Q: A methionine on a helix of the target, a DUF4031 domain-containing protein, lies in the patch that this nanobody is modelled to cover.

The target sequence is: MAVYVDDMRAPYGRMVMCHMLADTDQELHAMAARIGVARRWHQKAGTPHSHYDICLSKRMKAVAAGAVEIGRPDVAALIQRKRAATANDGEA

The starting binder is: QLQLVESGGGLVQAGGSMRLSCAASGSISGYVMGWHRQAPGKQRELVAAIFGDLTLYDDSVKGRFTISRDNTKNTVYLQMNSLKVEDTAVYYCARYEDDESGLIYWGQGTQVTVSS

Computed backbone of the complex, before any changes:
Amino acid sequence: MAVYVDDMRAPYGRMVMCHMLADTDQELHAMAARIGVARRWHQKAGTPHSHYDICLSKRMKAVAAGAVEIGRPDVAALIQRKRAATANDGEA
Amino acid sequence: QLQLVESGGGLVQAGGSMRLSCAASGSISGYVMGWHRQAPGKQRELVAAIFGDLTLYDDSVKGRFTISRDNTKNTVYLQMNSLKVEDTAVYYCARYEDDESGLIYWGQGTQVTVSS
Repeated sequence: MAVYVDDMRAPYGRMVMCHMLADTDQELHAMAARIGVARRWHQKAGTPHSHYDICLSKRMKAVAAGAVEIGRPDVAALIQRKRAATANDGEA
Repeated sequence: QLQLVESGGGLVQAGGSMRLSCAASGSISGYVMGWHRQAPGKQRELVAAIFGDLTLYDDSVKGRFTISRDNTKNTVYLQMNSLKVEDTAVYYCARYEDDESGLIYWGQGTQVTVSS
């Protein structure tokens, strides 16, 4: 089970933003609390695209706390893996 | 009030080396610290950042620049090797606040000029 940060660097004035994702929303929220990111930055809850928008300093804190740095192909693979897991659970 | 003072800039030949220092008036421990640069007519861009022992570099400087820190001296360093004319810019030290404001404290900047 892991938390991930992507390599997006979108400058917004004073901030540079990326996405923080996880295998589960529980892991995602635990990391957000650990690094001090408020819940309002959480987007697309309950979907495979569930993530936080985080700035550079929070990204570095996440990596220091064990988050895995991933690129765009790895983000796509993560989303597909989460989508497939949800489909399998829902077949009952 | 936090103050960040950069030093070590100047004129250097392409291929040369230079070390920048950033002295902070307060603690840098527990904060993300960074170096940004702004070339004429361009936006300020990240060069490198450090948090604890974790470092991050812009792709254009990887393998040539090294960020480091000394928490006991409240000082951050940028060792710049194999300098290119494209590295010419004003270099700014930054301390990132650990809150939701996104506030960055900036130094006054130090000019680095790389001549061919």

How do they meet, and how are mutants judged?

A: Every structure and outcome here comes from computer prediction, with nothing measured at the bench. Numbering runs sequentially along each chain and follows no antibody scheme.

That methionine is the target's Met60, surrounded by the binder's Val32 from CDR1 and Ala49, Phe51 and Leu54 from CDR2. In the binder's CDR3, Asp98 forms salt bridges with the target's Lys58 and Lys61. Each mutant is built on the best design so far, called the baseline, and compared with it.

Q: True or false: histidine in place of Tyr96, with aspartate in place of Glu100, both in CDR3, would boost the binder's affinity.

A: True, predicted affinity goes up. Tyr96 rests against the target's Leu56 and Ser57, which histidine only grazes. Glu100 lies against the target's Ala38 and pairs with its Arg40. The shorter aspartate keeps that salt bridge, nestles against Val37 and Trp41, and hydrogen-bonds to Trp41 and the Ala38 backbone. That closer fit may be the reason, but the mutations arrive together, so neither can take the credit. Both enter the baseline.

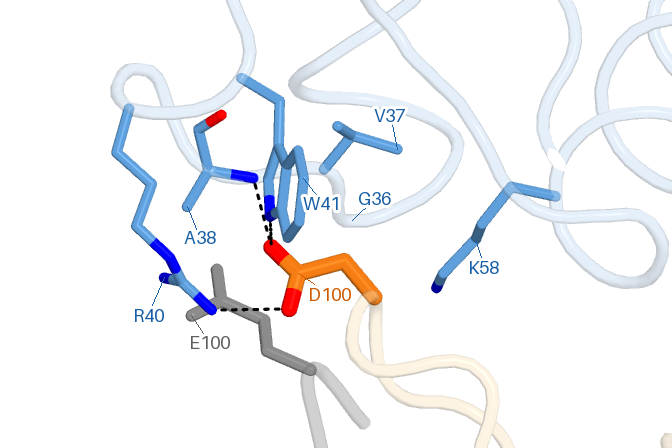
Aspartate (orange) in place of the binder's Glu100 (grey), with target residues including Val37, Ala38, Arg40 and Trp41 in blue. These views use one predicted model apiece and draw its polar contacts as dashes; the discussion ignores those that don't recur across predictions.

Q: If we introduce isoleucine in place of Phe51, should we expect the binder to improve?

A: No, expect a decline. This CDR2 ring lies across the target's Met60, Lys61 and Ala64, and with isoleucine the binder cannot be placed reliably. Isoleucine is also hydrophobic, so the broad, flat shape of the ring may be what suits this helix. Phe51 stays.

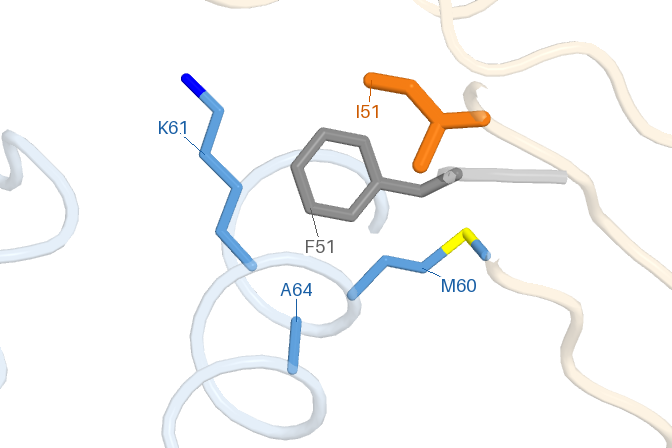
Isoleucine in place of the binder's Phe51, beside the target's Met60, Lys61 and Ala64.

Q: Is tryptophan in place of Leu54 predicted to strengthen or weaken binding?

A: It is predicted to weaken it. In the baseline, this CDR2 leucine fits against the target's Met60, Val63 and Ala64. The mutant has no trustworthy bound arrangement, perhaps because tryptophan is too bulky for the space. The leucine is kept.

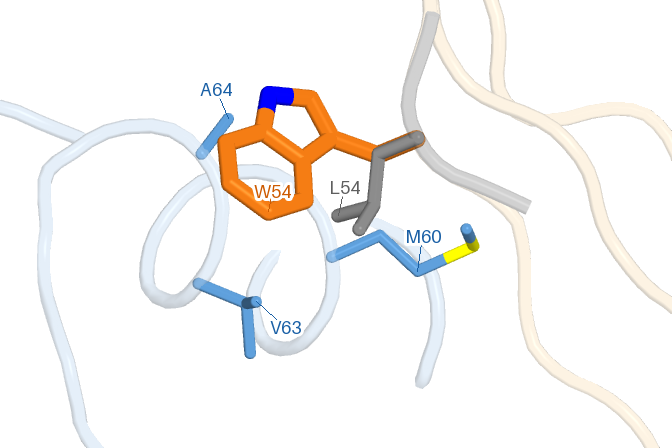
Tryptophan in place of the binder's Leu54, near the target's Met60, Val63 and Ala64.

Q: If we put asparagine in place of Gly30, do we lose affinity?

A: No, predicted affinity stays about the same. Glycine at this CDR1 position only brushes the target's Lys61, and so does asparagine. The added amide seems to find nothing to do, and the baseline keeps glycine.

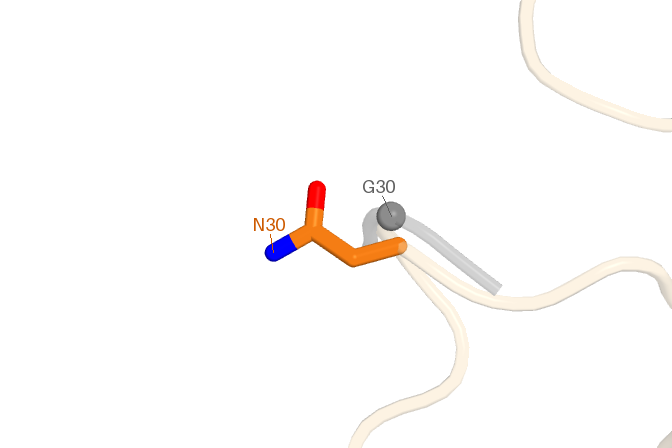
Asparagine in place of the binder's Gly30, with no target residue close enough to draw.

Q: Is complex formation favoured or disfavoured by aspartate in place of Leu54?

A: Strongly disfavoured, according to the prediction, which finds no dependable way to seat the binder. Aspartate would bring a charge to the nonpolar patch formed by the target's Met60, Val63 and Ala64. Stripping water from a carboxylate without giving it a partner is costly, which may be why it fares even worse than tryptophan. Leu54 remains.

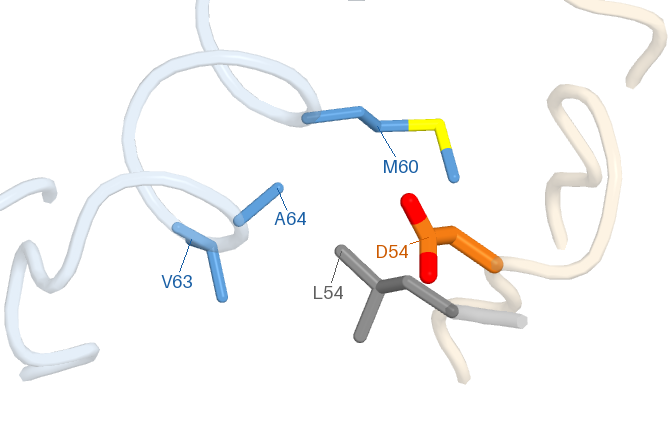
Aspartate in place of the binder's Leu54, with the target's Met60, Val63 and Ala64.

Q: True or false: tyrosine in place of Val32 would raise affinity.

A: False; computed affinity drops sharply. The compact CDR1 valine sits against the target's Ser57 and Met60, whereas tyrosine leaves the binder's position uncertain. There is probably no room for a large ring so near the helix. The baseline is unchanged.

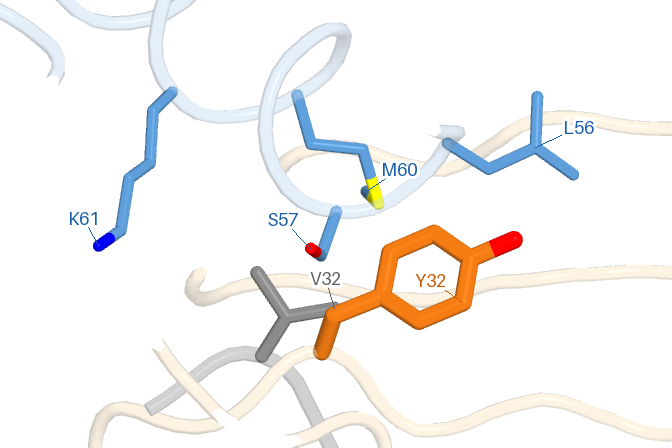
Tyrosine in place of the binder's Val32, by the target's Leu56, Ser57, Met60 and Lys61.

Q: With leucine in place of Asp100 and glycine in place of Ser101, should we expect improvement?

A: No, a decline is expected. Leucine gives up the aspartate's salt bridge to the target's Arg40, its hydrogen bonds and its packing against Val37 and Trp41. Glycine loses the serine's faint touch on the target's Met15. The binder's Asp98 gains a hydrogen bond to the target's Ser57 and packing against Lys58, apparently too little to compensate. The loss at position 100 is a plausible cause, though glycine could also loosen CDR3. Neither mutation is kept.

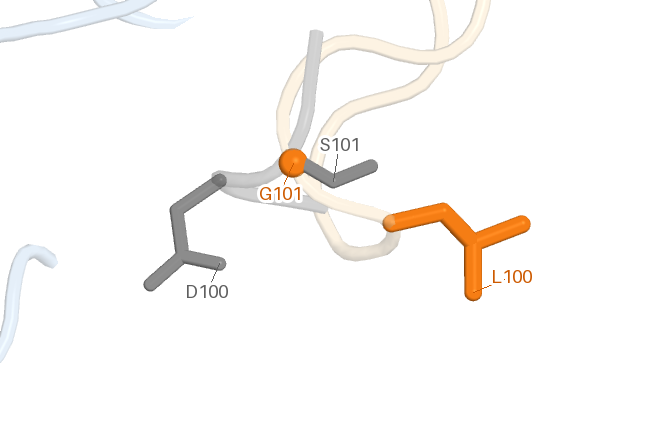
Leucine and glycine in place of Asp100 and Ser101, with the old binder laid onto the new pose and no target residue near enough to draw.

Q: Is asparagine in place of Asp100 predicted to strengthen or weaken binding?

A: It is predicted to strengthen it. The salt bridge to the target's Arg40 goes, as do the hydrogen bonds to Ala38 and Trp41. Yet asparagine still lies against Val37 and Trp41, reaches Ile54 and Lys58, and hydrogen-bonds to the backbone of Asp53 and Cys55. Elsewhere, the backbone of the binder's Gly30 gains a hydrogen bond to the target's Lys61.

An amide can both donate and accept hydrogen bonds and is easier to bury than a carboxylate, which likely suits this niche. Asn100 joins the baseline.

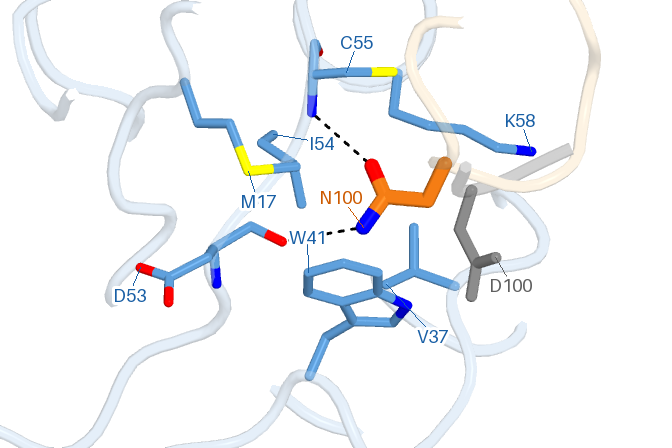
Asparagine in place of the binder's Asp100, among target residues including Val37, Trp41, Asp53, Ile54, Cys55 and Lys58.

Q: If we put tyrosine in place of Val32 and valine in place of Gly102, do we lose affinity?

A: Yes, predicted affinity falls steeply. In the baseline, Val32 meets the target's Ser57 and Met60, while Gly102 in CDR3 skims its Met15 and Cys55. The mutant yields no convincing complex. Tyrosine alone is already very damaging on the earlier baseline, so little can be learned about position 102. Both mutations are dropped.

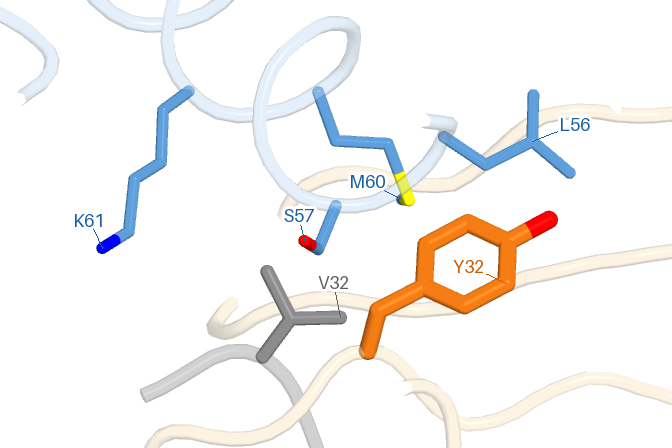
Tyrosine in place of the binder's Val32, with the target's Leu56, Ser57, Met60 and Lys61.

Q: Does alanine in place of Asn100 favour or disfavour the complex?

A: It heavily disfavours the modelled complex. Alanine holds no lasting contact, so the asparagine's packing and its hydrogen bonds to the target backbone vanish. The damage also spreads: the binder's Gly30 loses its bond to the target's Lys61, Ala49 leaves the target's Met60, and the binder's Leu56 parts from the target's Leu56. This suggests that Asn100 steadies the wider interface, and it stays.

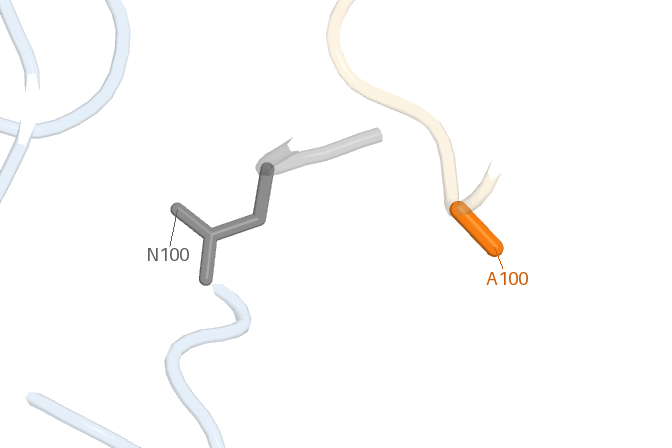
Alanine in place of Asn100, with the old binder overlaid on the new pose and no target residue within drawing range.

Q: True or false: threonine in place of Val32, with valine in place of Asn100, would boost affinity.

A: False; predicted affinity goes down. Threonine keeps contact with the target's Ser57 and Met60 and adds its Leu56. Valine at position 100 only grazes the target's Met17 and Trp41, and its side chain cannot hydrogen-bond. The binder shifts, gaining packing through His96 and Asp98 but losing the Gly30 hydrogen bond and the contact between the two chains' Leu56 residues. The missing amide is a likely contributor, given the alanine mutant, but threonine's share is unknown. The baseline stands.

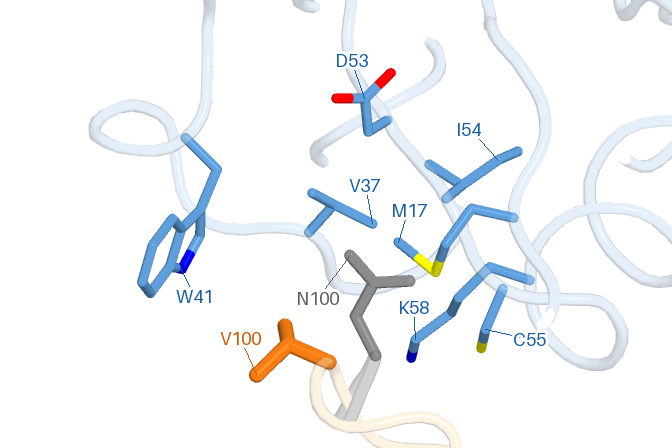
Valine in place of the binder's Asn100, with target residues including Met17, Val37, Trp41, Asp53 and Cys55.

Q: Should we expect a better binder from serine in place of Phe51 and glycine in place of Asp98?

A: No, expect a large decline. Serine touches the target's Met60 but gives up the ring's contacts with Lys61 and Ala64. Glycine forfeits the salt bridges to the target's Lys58 and Lys61, and a backbone hydrogen bond to Lys58 goes too. The binder's Ala49 and Leu54 come away from the target's Met60, and Gly30 loses its hydrogen bond. Packing and charge pairing suffer together, so their costs cannot be separated. Neither mutation is carried forward.

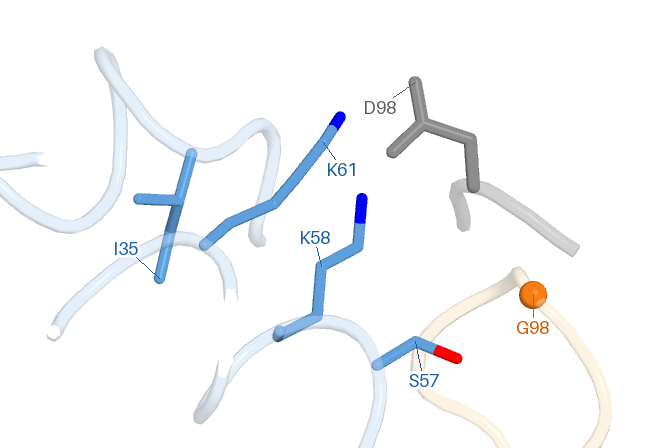
Glycine in place of the binder's Asp98, near the target's Ile35, Ser57, Lys58 and Lys61.

Q: Is arginine in place of Glu97 predicted to strengthen or weaken binding?

A: The prediction is stronger binding. The contacts do not explain it: this CDR3 glutamate makes a backbone hydrogen bond to the target's Ser57, which arginine scarcely touches. Reversing the charge might alter the shape or electrostatics of the loop, but that is conjecture. Arg97 becomes part of the baseline.

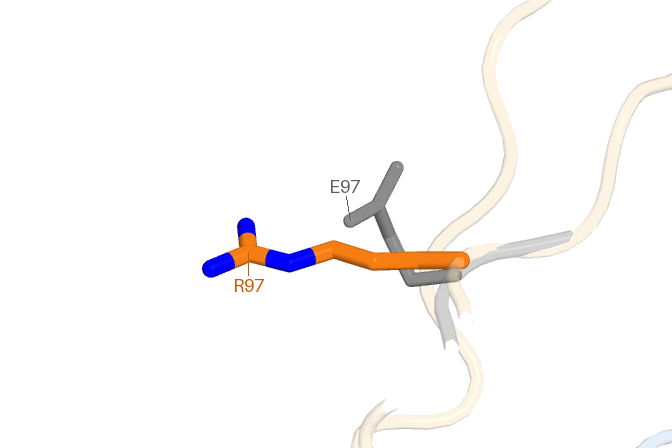
Arginine in place of the binder's Glu97, with no target residue close enough to show.

Q: If we put proline in place of Ser101, do we lose affinity?

A: Yes, computed affinity falls. Serine only skims the target's Met15 and Cys55, while proline presses against Tyr12, Met15, Met17 and Trp41, and the binder's Leu46 and Arg97 gain contacts too. However, the binder's Gly30 and Val32 lose their hold on the target's Lys61, and the binder's Leu56 leaves the target's Met60. The rigid proline may reshape CDR3 at the expense of the grip on that helix. Ser101 is retained.

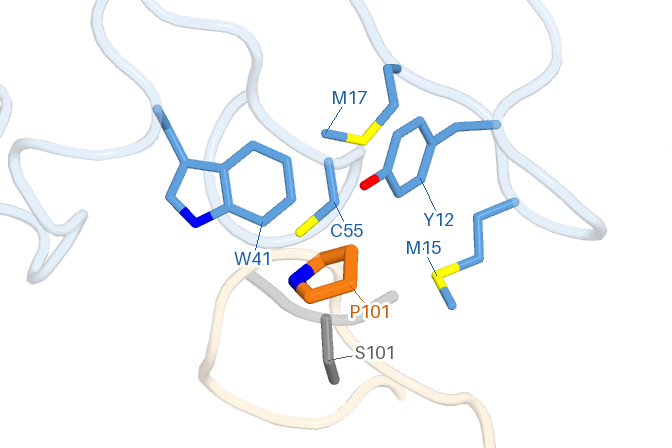
Proline in place of the binder's Ser101, with the target's Tyr12, Met15, Met17, Trp41 and Cys55.

Q: Is the complex favoured or disfavoured by threonine in place of Val32 together with proline in place of Ser101?

A: Disfavoured, in the prediction. Val32 now contacts the target's Ser57, Met60 and Lys61, whereas the more polar threonine meets only its Leu56 and Ser57. Proline again lies against the target's Met15, Met17 and Trp41. The binder's Leu46, His96 and Arg97 gain contacts, but Gly30 loses its hydrogen bond, Phe51 leaves the target's Ala64, and the two Leu56 residues separate. Proline alone already does worse, and threonine does not rescue it. The baseline keeps neither.

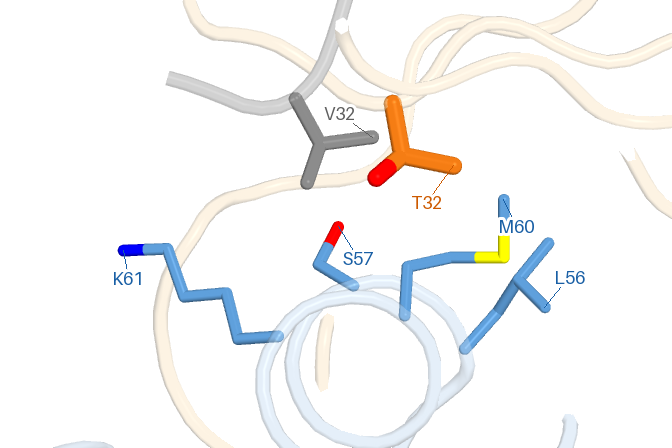
Threonine in place of the binder's Val32, beside the target's Leu56, Ser57, Met60 and Lys61.

Q: True or false: tyrosine in place of Phe51, with glutamate in place of Leu103, would boost affinity.

A: False; predicted affinity stays about level. Tyrosine preserves the ring's contacts with the target's Lys61 and Ala64 and adds Met60, consistent with an aromatic side chain suiting this spot. Position 103 in CDR3 has no stable contact with the target as either residue. The baseline does not change.

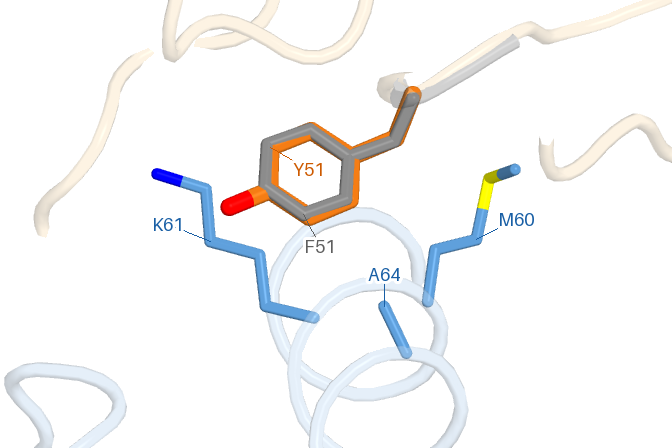
Tyrosine in place of the binder's Phe51, next to the target's Met60, Lys61 and Ala64.

Q: Which design comes out best overall?

A: The one with histidine in place of Tyr96, arginine in place of Glu97 and asparagine in place of Glu100. Its predicted binding is far better than that of the starting binder, though confidence in the modelled interface is only moderate.

Its sequence is: QLQLVESGGGLVQAGGSMRLSCAASGSISGYVMGWHRQAPGKQRELVAAIFGDLTLYDDSVKGRFTISRDNTKNTVYLQMNSLKVEDTAVYYCARHRDDNSGLIYWGQGTQVTVSS

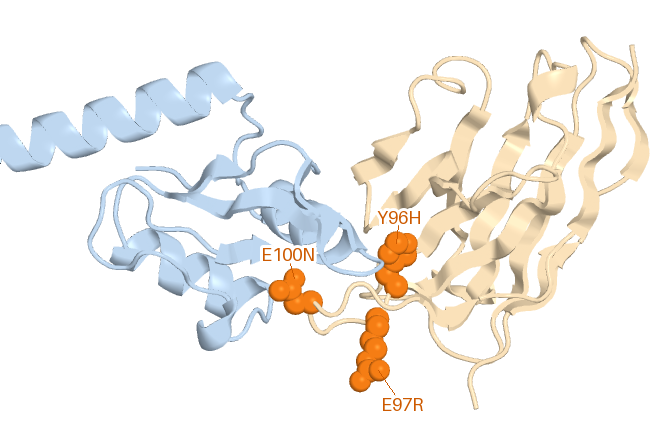
The whole final complex, with the target pale blue, the binder pale orange and its changed side chains, His96, Arg97 and Asn100, as orange spheres.

Q: So what does this target want from a binder?

A: The predictions favour a close, mostly nonpolar fit around the target's Met60, Val63 and Ala64. On the binder, that means a compact valine at 32, an aromatic ring at 51 and leucine at 54, supported by Ala49 and Leu56. In CDR3 they favour asparagine at 100, a neutral amide that sits against the target's Trp41 and hydrogen-bonds to the backbone of Asp53 and Cys55. Arginine at 97 is also preferred, for unclear reasons. The binder's Asp98 pairs with the target's Lys58 and Lys61 and looks worth keeping, although no mutant changes it alone.

They argue against large rings at binder positions 32 and 54, a negative charge at 54, loss of the ring at 51, nonpolar side chains at 100, and proline at 101, however much local packing it adds.